# Editing a helical minibinder against ribonuclease H

This site on ribonuclease H poses a problem of mixed chemistry. Two helices and their adjoining loops present leucines among glutamates and arginines, so a binder has to cover greasy side chains without leaving the neighboring charges cut off from water or a partner.

Target sequence: MLHIYVDGSCIGNQNVDAETPAGWGVVIITGSNDLGRGNGEILHEFHGKVITDSEDSNFIGAEVGSNNTAELTAFAEALRWALTEGGESEIIIKTDSQYAGNQATGAWKAKANRELVAHVQSLWKEVSELRNLSWEHVKAHSGHRWNERADHLAIRAANDEPPKSLSFWKPGQR

Starting binder sequence: MTKEEKIKALYKEFKETAKEVIKILKERDEKKYKFMMKIAKHLKEKLEKGTLEEPIIELHLERAKKELKKLKEQ

Here is the predicted structure of the unmutated complex.
């Protein structure tokens, strides 16, 4: 089983627009997890900015930078990885966003971000047809090491800054 | 070009790319090989049923090309 922690971050999440900086992070863990306190190891991690330019080849429907578009984008990027990577392993995506998880699975009807949500739902459907896929809510700011690592990746991306390497990073650092 | 014709063209390109990837993976990585075989079967079935969507085949093609480039660099 692979535990995939996703998180999104936004700089100034009031009156958001296409120029609002937002980023996402993905952390993939193999082995014992124990709410991020186990002996699990990072198999892979990656991050990026939320792309709001509809002419960008990487645009997936995020029209603005926001907490919600960052969380949805992080979820989409995890699903894109899971589409072809990790072999036949079961996948559980872990997020502190009830919004992202419930929108991705279609449990909630989209009122905003409809194009982005539709994209995430299409990815969810495709990945779940190829492998065992689930998601789980994790409580934000609760000492979950790997959720906090994903947060670090996301905020650094939003700020156009490189993340700290794992050996120099301490849980809780942004 | 119709959507159906575009999807068939993308699928043909995917099949050609995936054939090369599968050949290399069979010798190097049995887990990735088996999963790639599963993907190829899955996409063939969706094409035959008429349920293969353009964004999905585009994504699988992009991933297959990236994997092939990576494998050729090793």
């Amino acid at each position: 089983m692979l535990h995939i922690y996703v998180d999104g971050s936004c700089i100034g999440n009031q009156n958001v627009d296409a120029e609002t900086p937002a980023g996402w992070g993905v952390v993939i863990i193999t082995g014992s997890n124990d709410l991020g306190r186990g002996n699990g190891e990072i198999l892979h991690e990656f991050h990026g900015k939320v792309i709001t330019d509809s002419e960008d080849s990487n645009f997936i429907g995020a029209e603005v930078g926001s907490n919600n578009t960052a969380e949805l984008t992080a979820f989409a990027e995890a699903l894109r990885w899971a589409l072809t990577e990790g072999g036949e392993s079961e996948i559980i995506i872990k997020t502190d966003s009830q919004y992202a998880g419930n929108q991705a699975t279609g449990a909630w009807k989209a009122k905003a971000n409809r194009e982005l949500v539709a994209h995430v739902q299409s990815l969810w459907k495709e990945v779940s047809e190829l492998r065992n896929l689930s998601w789980e809510h994790v409580k934000a700011h609760s000492g979950h090491r790997w959720n906090e690592r994903a947060d670090h990746l996301a905020i650094r991306a939003a700020n156009d800054e490189p993340p700290k390497s794992l050996s120099f990073w301490k849980p809780g650092q942004r | 070009m119709t959507k159906e014709e575009k999807i068939k063209a993308l699928y043909k390109e995917f099949k050609e790319t995936a054939k090369e990837v599968i050949k290399i993976l069979k010798e190097r990585d049995e887990k990735k090989y088996k999963f790639m075989m599963k993907i190829a079967k899955h996409l063939k079935e969706k094409l035959e049923k008429g349920t293969l969507e353009e964004p999905i085949i585009e994504l699988h093609l992009e991933r297959a090309k990236k994997e092939l480039k990576k494998l050729k660099e090793q």

The binder has 74 residues in three helices, with helices 2 and 3 facing the target. All structures and outcomes here come from computation, and none from experiment. Each step makes one edit to the baseline, the best design so far. Residues belong to the binder unless marked as the target's.

## Step 1: H42N

The sequence containing H42N is predicted to bind the target more tightly. On helix 2, H42 hydrogen-bonds to target E126 and rests against target E126, E129 and L130. The smaller asparagine keeps the leucine contact and bonds to target E129 instead, while K38 gains a salt bridge to target E88 and K32 loses one to target E85. A compact amide may fit better between the glutamates. H42N enters the baseline.

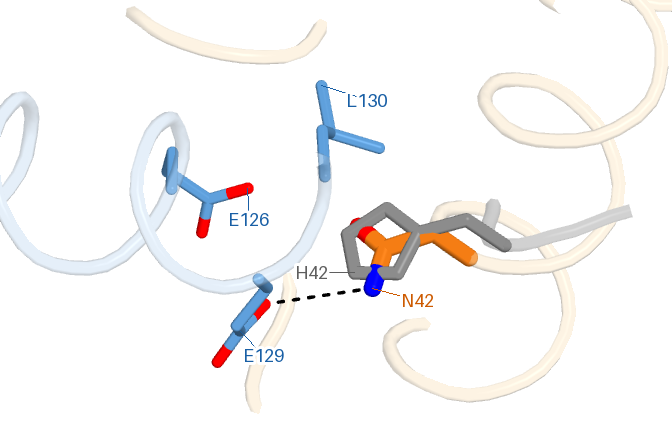
H42N beside target E126, E129 and L130, with the old side chain in gray, the new one in orange and target residues in blue. The close-ups each come from a single predicted structure, whose polar contacts are dashed; only those that persist from model to model count as bonds in the text.

## Step 2: L59Q

Introduce L59Q and what you get is no real shift in predicted binding. L59, on helix 3, lies against target R80 and L83. Glutamine keeps both contacts and hydrogen-bonds to the backbone of target R80, while R63 gives up its bond to that backbone and pairs with target E85. The exchanges may cancel out. The baseline keeps L59.

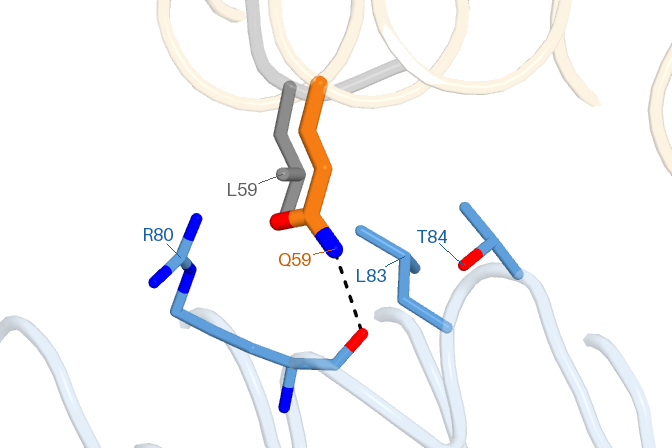
L59Q with target R80, L83 and T84.

## Step 3: F35V

The F35V variant is one to drop, with far weaker modelled binding. From helix 2, the F35 ring reaches target T84, G87, E88, L130 and R131, whereas valine makes no lasting contact. Though hydrophobic, it is probably too short to span the gap.

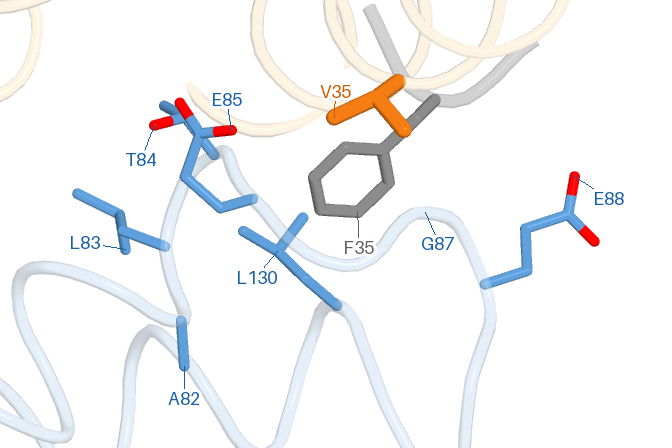
F35V with nearby target residues including T84, G87, E88 and L130.

## Step 4: I56M

It would seem that I56M leaves predicted affinity about where it was. I56, on helix 3, leans on target E126, while methionine settles against target S122 and L123. H60 gains a hydrogen bond to target E126 as K46 loses its salt bridge there, which suggests a roughly even trade. I56 stays.

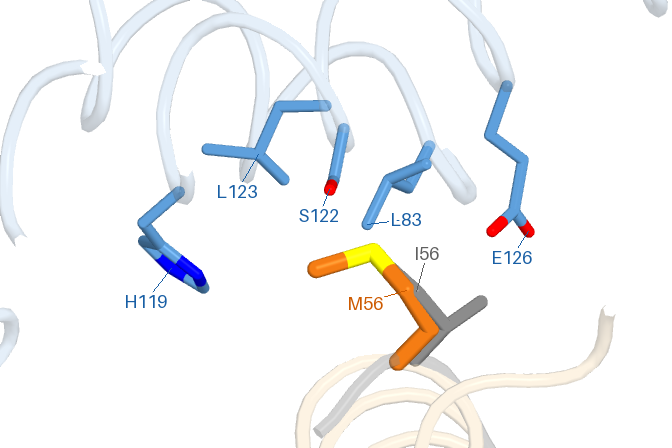
I56M with target L83, H119, S122, L123 and E126.

## Step 5: K46M

The edit reported here is K46M: computed binding worsens sharply. K46, on helix 2, forms salt bridges with target E126 and E129. Methionine has similar reach but no charge. The variant cannot be placed reliably on the target, so its contacts are unknown, but losing a positive charge between two carboxylates is a likely cause. K46 stays.

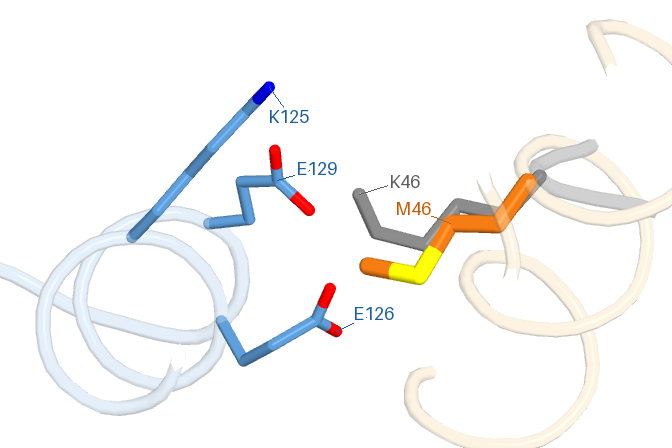
K46M laid onto the baseline's pose, with target K125, E126 and E129.

## Step 6: F35I

The sequence containing F35I is expected to bind far more loosely. Isoleucine holds none of the ring's contacts steadily, and K38 loses its links to target E88 and the backbone of target L130. With valine faring similarly, the position appears to need the reach and flat face of phenylalanine, which the baseline retains.

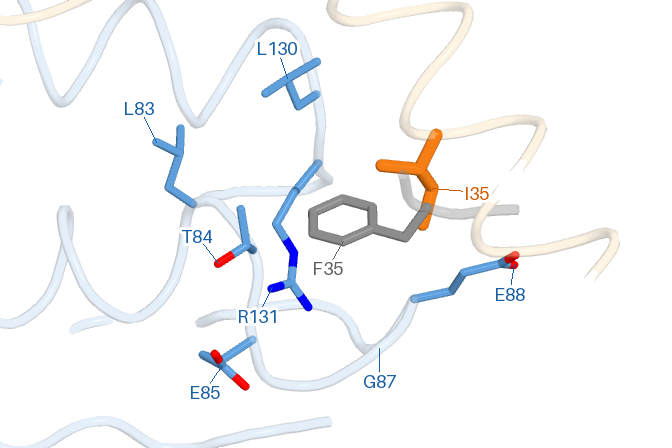
F35I with target residues including T84, G87, E88, L130 and R131.

## Step 7: L59M

Introduce L59M and what you get is a decline in predicted binding. Methionine keeps leucine's contacts with target R80 and L83 and adds target L123. R63 changes partners much as it does with the neutral L59Q, so the contacts do not explain the decline. L59 stays.

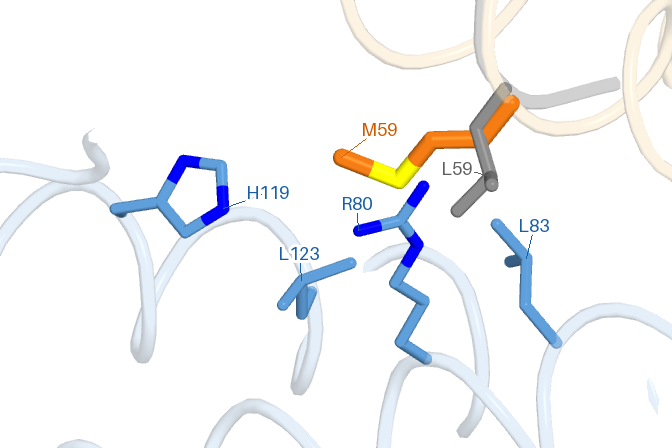
L59M with target R80, L83, H119 and L123.

## Step 8: K31L

The K31L variant brings no clear gain or loss in modelled binding. Neither lysine nor leucine at this helix 2 position holds a contact with the target in this baseline, which probably explains why the charge is not missed. The edit is set aside.

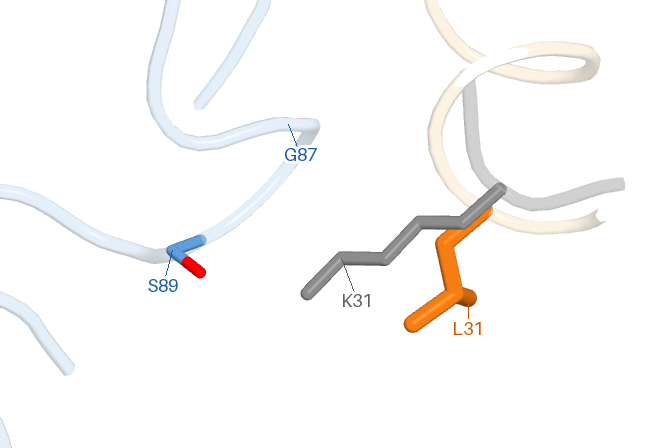
K31L with target G87 and S89.

## Step 9: P55V

It would seem that P55V leaves predicted affinity higher. P55, on helix 3, only grazes target H119, and valine only brushes target H119 and S122. The neighboring I56, however, now lies against target S122 and L123, and I39 regains contact with target T84. Removing proline's backbone constraint may let the helix seat more closely. P55V joins H42N in the baseline.

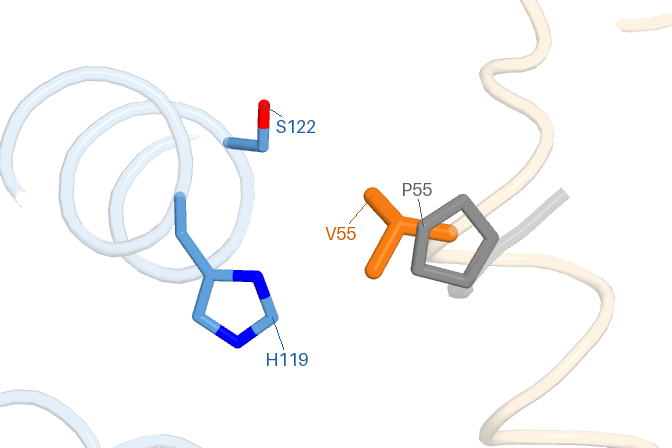
P55V with target H119 and S122.

## Step 10: I56K

For I56K, the computed consequence is much weaker binding. I56 now covers target S122, L123 and E126. Lysine hydrogen-bonds to the serine and forms a salt bridge with the glutamate, but K46 loses its own bridge to target E126 and L59 leaves target L83. The new charge may compete with K46 and be costly to bury beside a leucine. I56 stays.

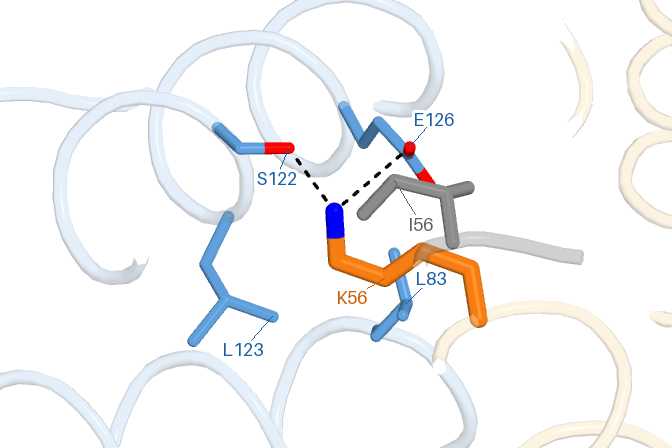
I56K with target L83, S122, L123 and E126.

## Step 11: K38M

The sequence containing K38M is predicted to bind more loosely. Like lysine, methionine at this helix 2 position lies against target E88 and L130. It cannot, however, form the salt bridge to the former or the hydrogen bond to the latter's backbone. Since the packing survives, the loss points to the charged amino group. K38 stays.

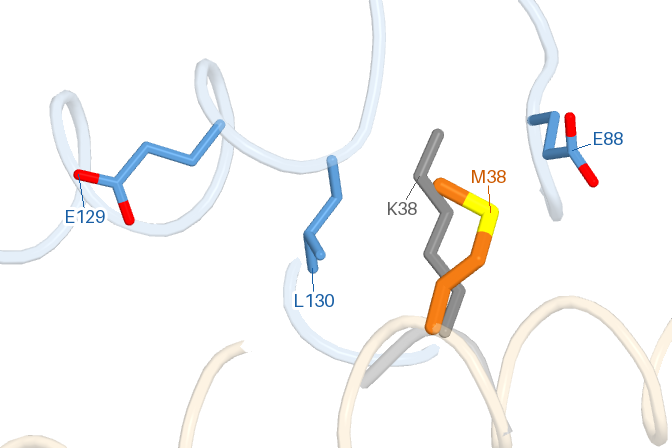
K38M with target E88, E129 and L130.

## Step 12: I39Y

Introduce I39Y and what you get is a steep decline in modelled binding. I39, on helix 2, fits against target T84 and L130. Tyrosine keeps only the leucine, the binder shifts, and F35 loses target T84, L130 and R131. The larger ring probably wedges this part of the interface apart. I39 stays.

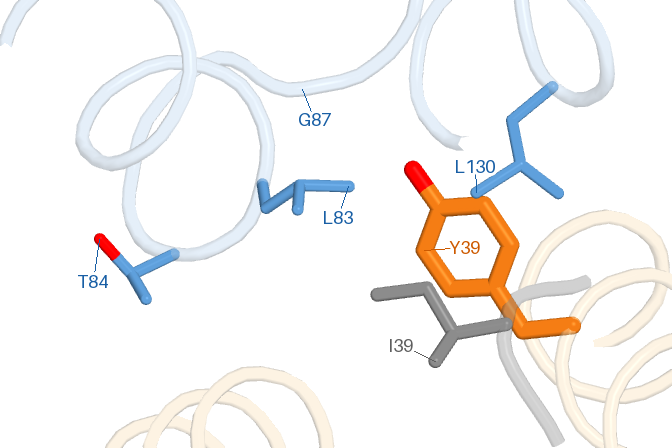
I39Y with target L83, T84, G87 and L130.

## Step 13: K15R

The K15R variant is dropped, as it is predicted to bind worse. Position 15 sits on helix 1, away from the target, and neither side chain makes a lasting contact. V55 gains a contact with target H119, which does not account for the loss.

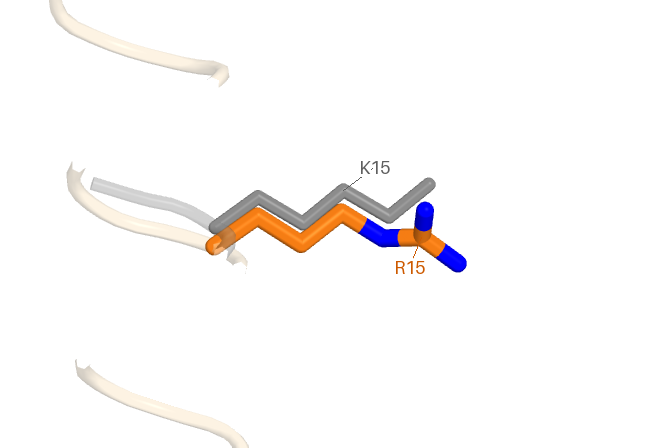
K15R, with no target residue near enough to be drawn.

## Step 14: E53S

It would seem that E53S leaves computed affinity lower. From the loop before helix 3, E53 hydrogen-bonds to target S122, and the shorter serine loses that bond. I56 also leaves target S122 and L123, and H60 loses a hydrogen bond to target E126. The glutamate may tether the start of helix 3. E53 stays.

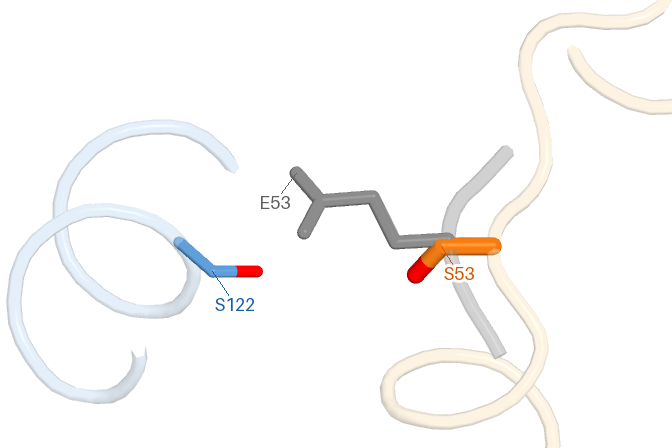
E53S with target S122.

## Step 15: L43A

The edit reported here is L43A: predicted binding improves. L43, on helix 2, only skims target E126, and alanine has no steady contact. Elsewhere, N42 gains a hydrogen bond to target E126, V55 meets target H119 and L59 meets target T84. Meanwhile F35 gives up target T84 and R131, and K38 no longer rests on target E88. Removing bulk may let the helices resettle more favorably overall. L43A enters the baseline.

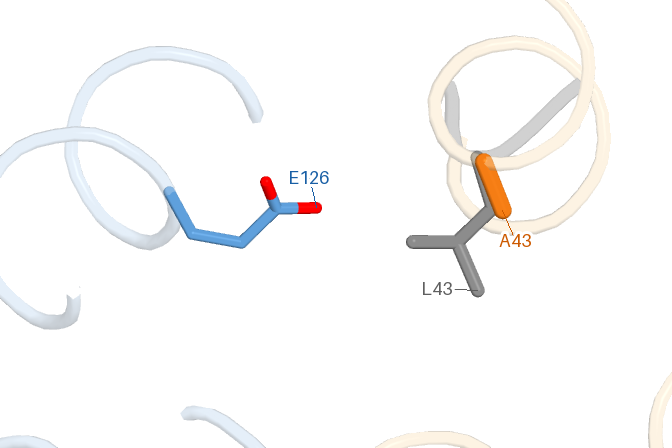
L43A with target E126.

## The design with H42N, L43A and P55V

The best design carries these three edits. It is predicted to bind far better than the start, and its interface is modelled with confidence.

Final binder sequence: MTKEEKIKALYKEFKETAKEVIKILKERDEKKYKFMMKIAKNAKEKLEKGTLEEVIIELHLERAKKELKKLKEQ

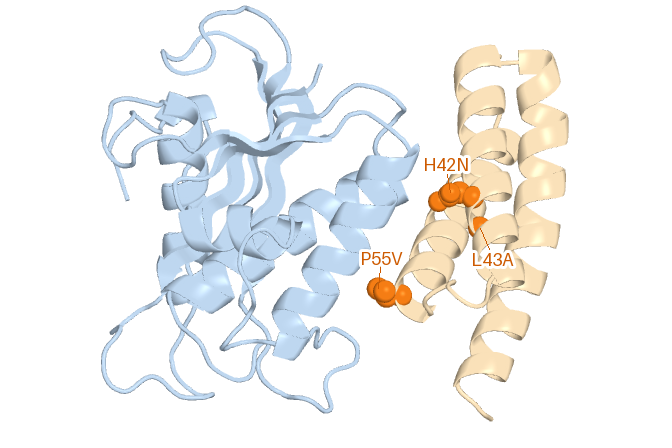
The final complex, with the target in pale blue, the binder in pale orange and the side chains of N42, A43 and V55 as orange spheres.

## What this target wants from a binder

Around target L130, the predictions favor hydrophobic side chains of well-matched size: phenylalanine at 35 and the more compact isoleucine at 39. Toward target L83 and L123, they favor isoleucine or methionine at 56, and leucine or glutamine over methionine at 59.

At the polar sites, they favor K46 between target E126 and E129, with asparagine at 42 bonding to the same pair. They also favor K38 reaching the backbone of target L130, and E53 reaching target S122. Alanine at 43 and valine at 55 are preferred too, apparently for how they let other residues settle.

The predictions argue against shrinking F35 to a branched aliphatic, crowding position 39 with tyrosine, removing the charge at 38 or 46, shortening E53 to serine, or placing lysine at 56, where a new salt bridge comes with the loss of an existing one.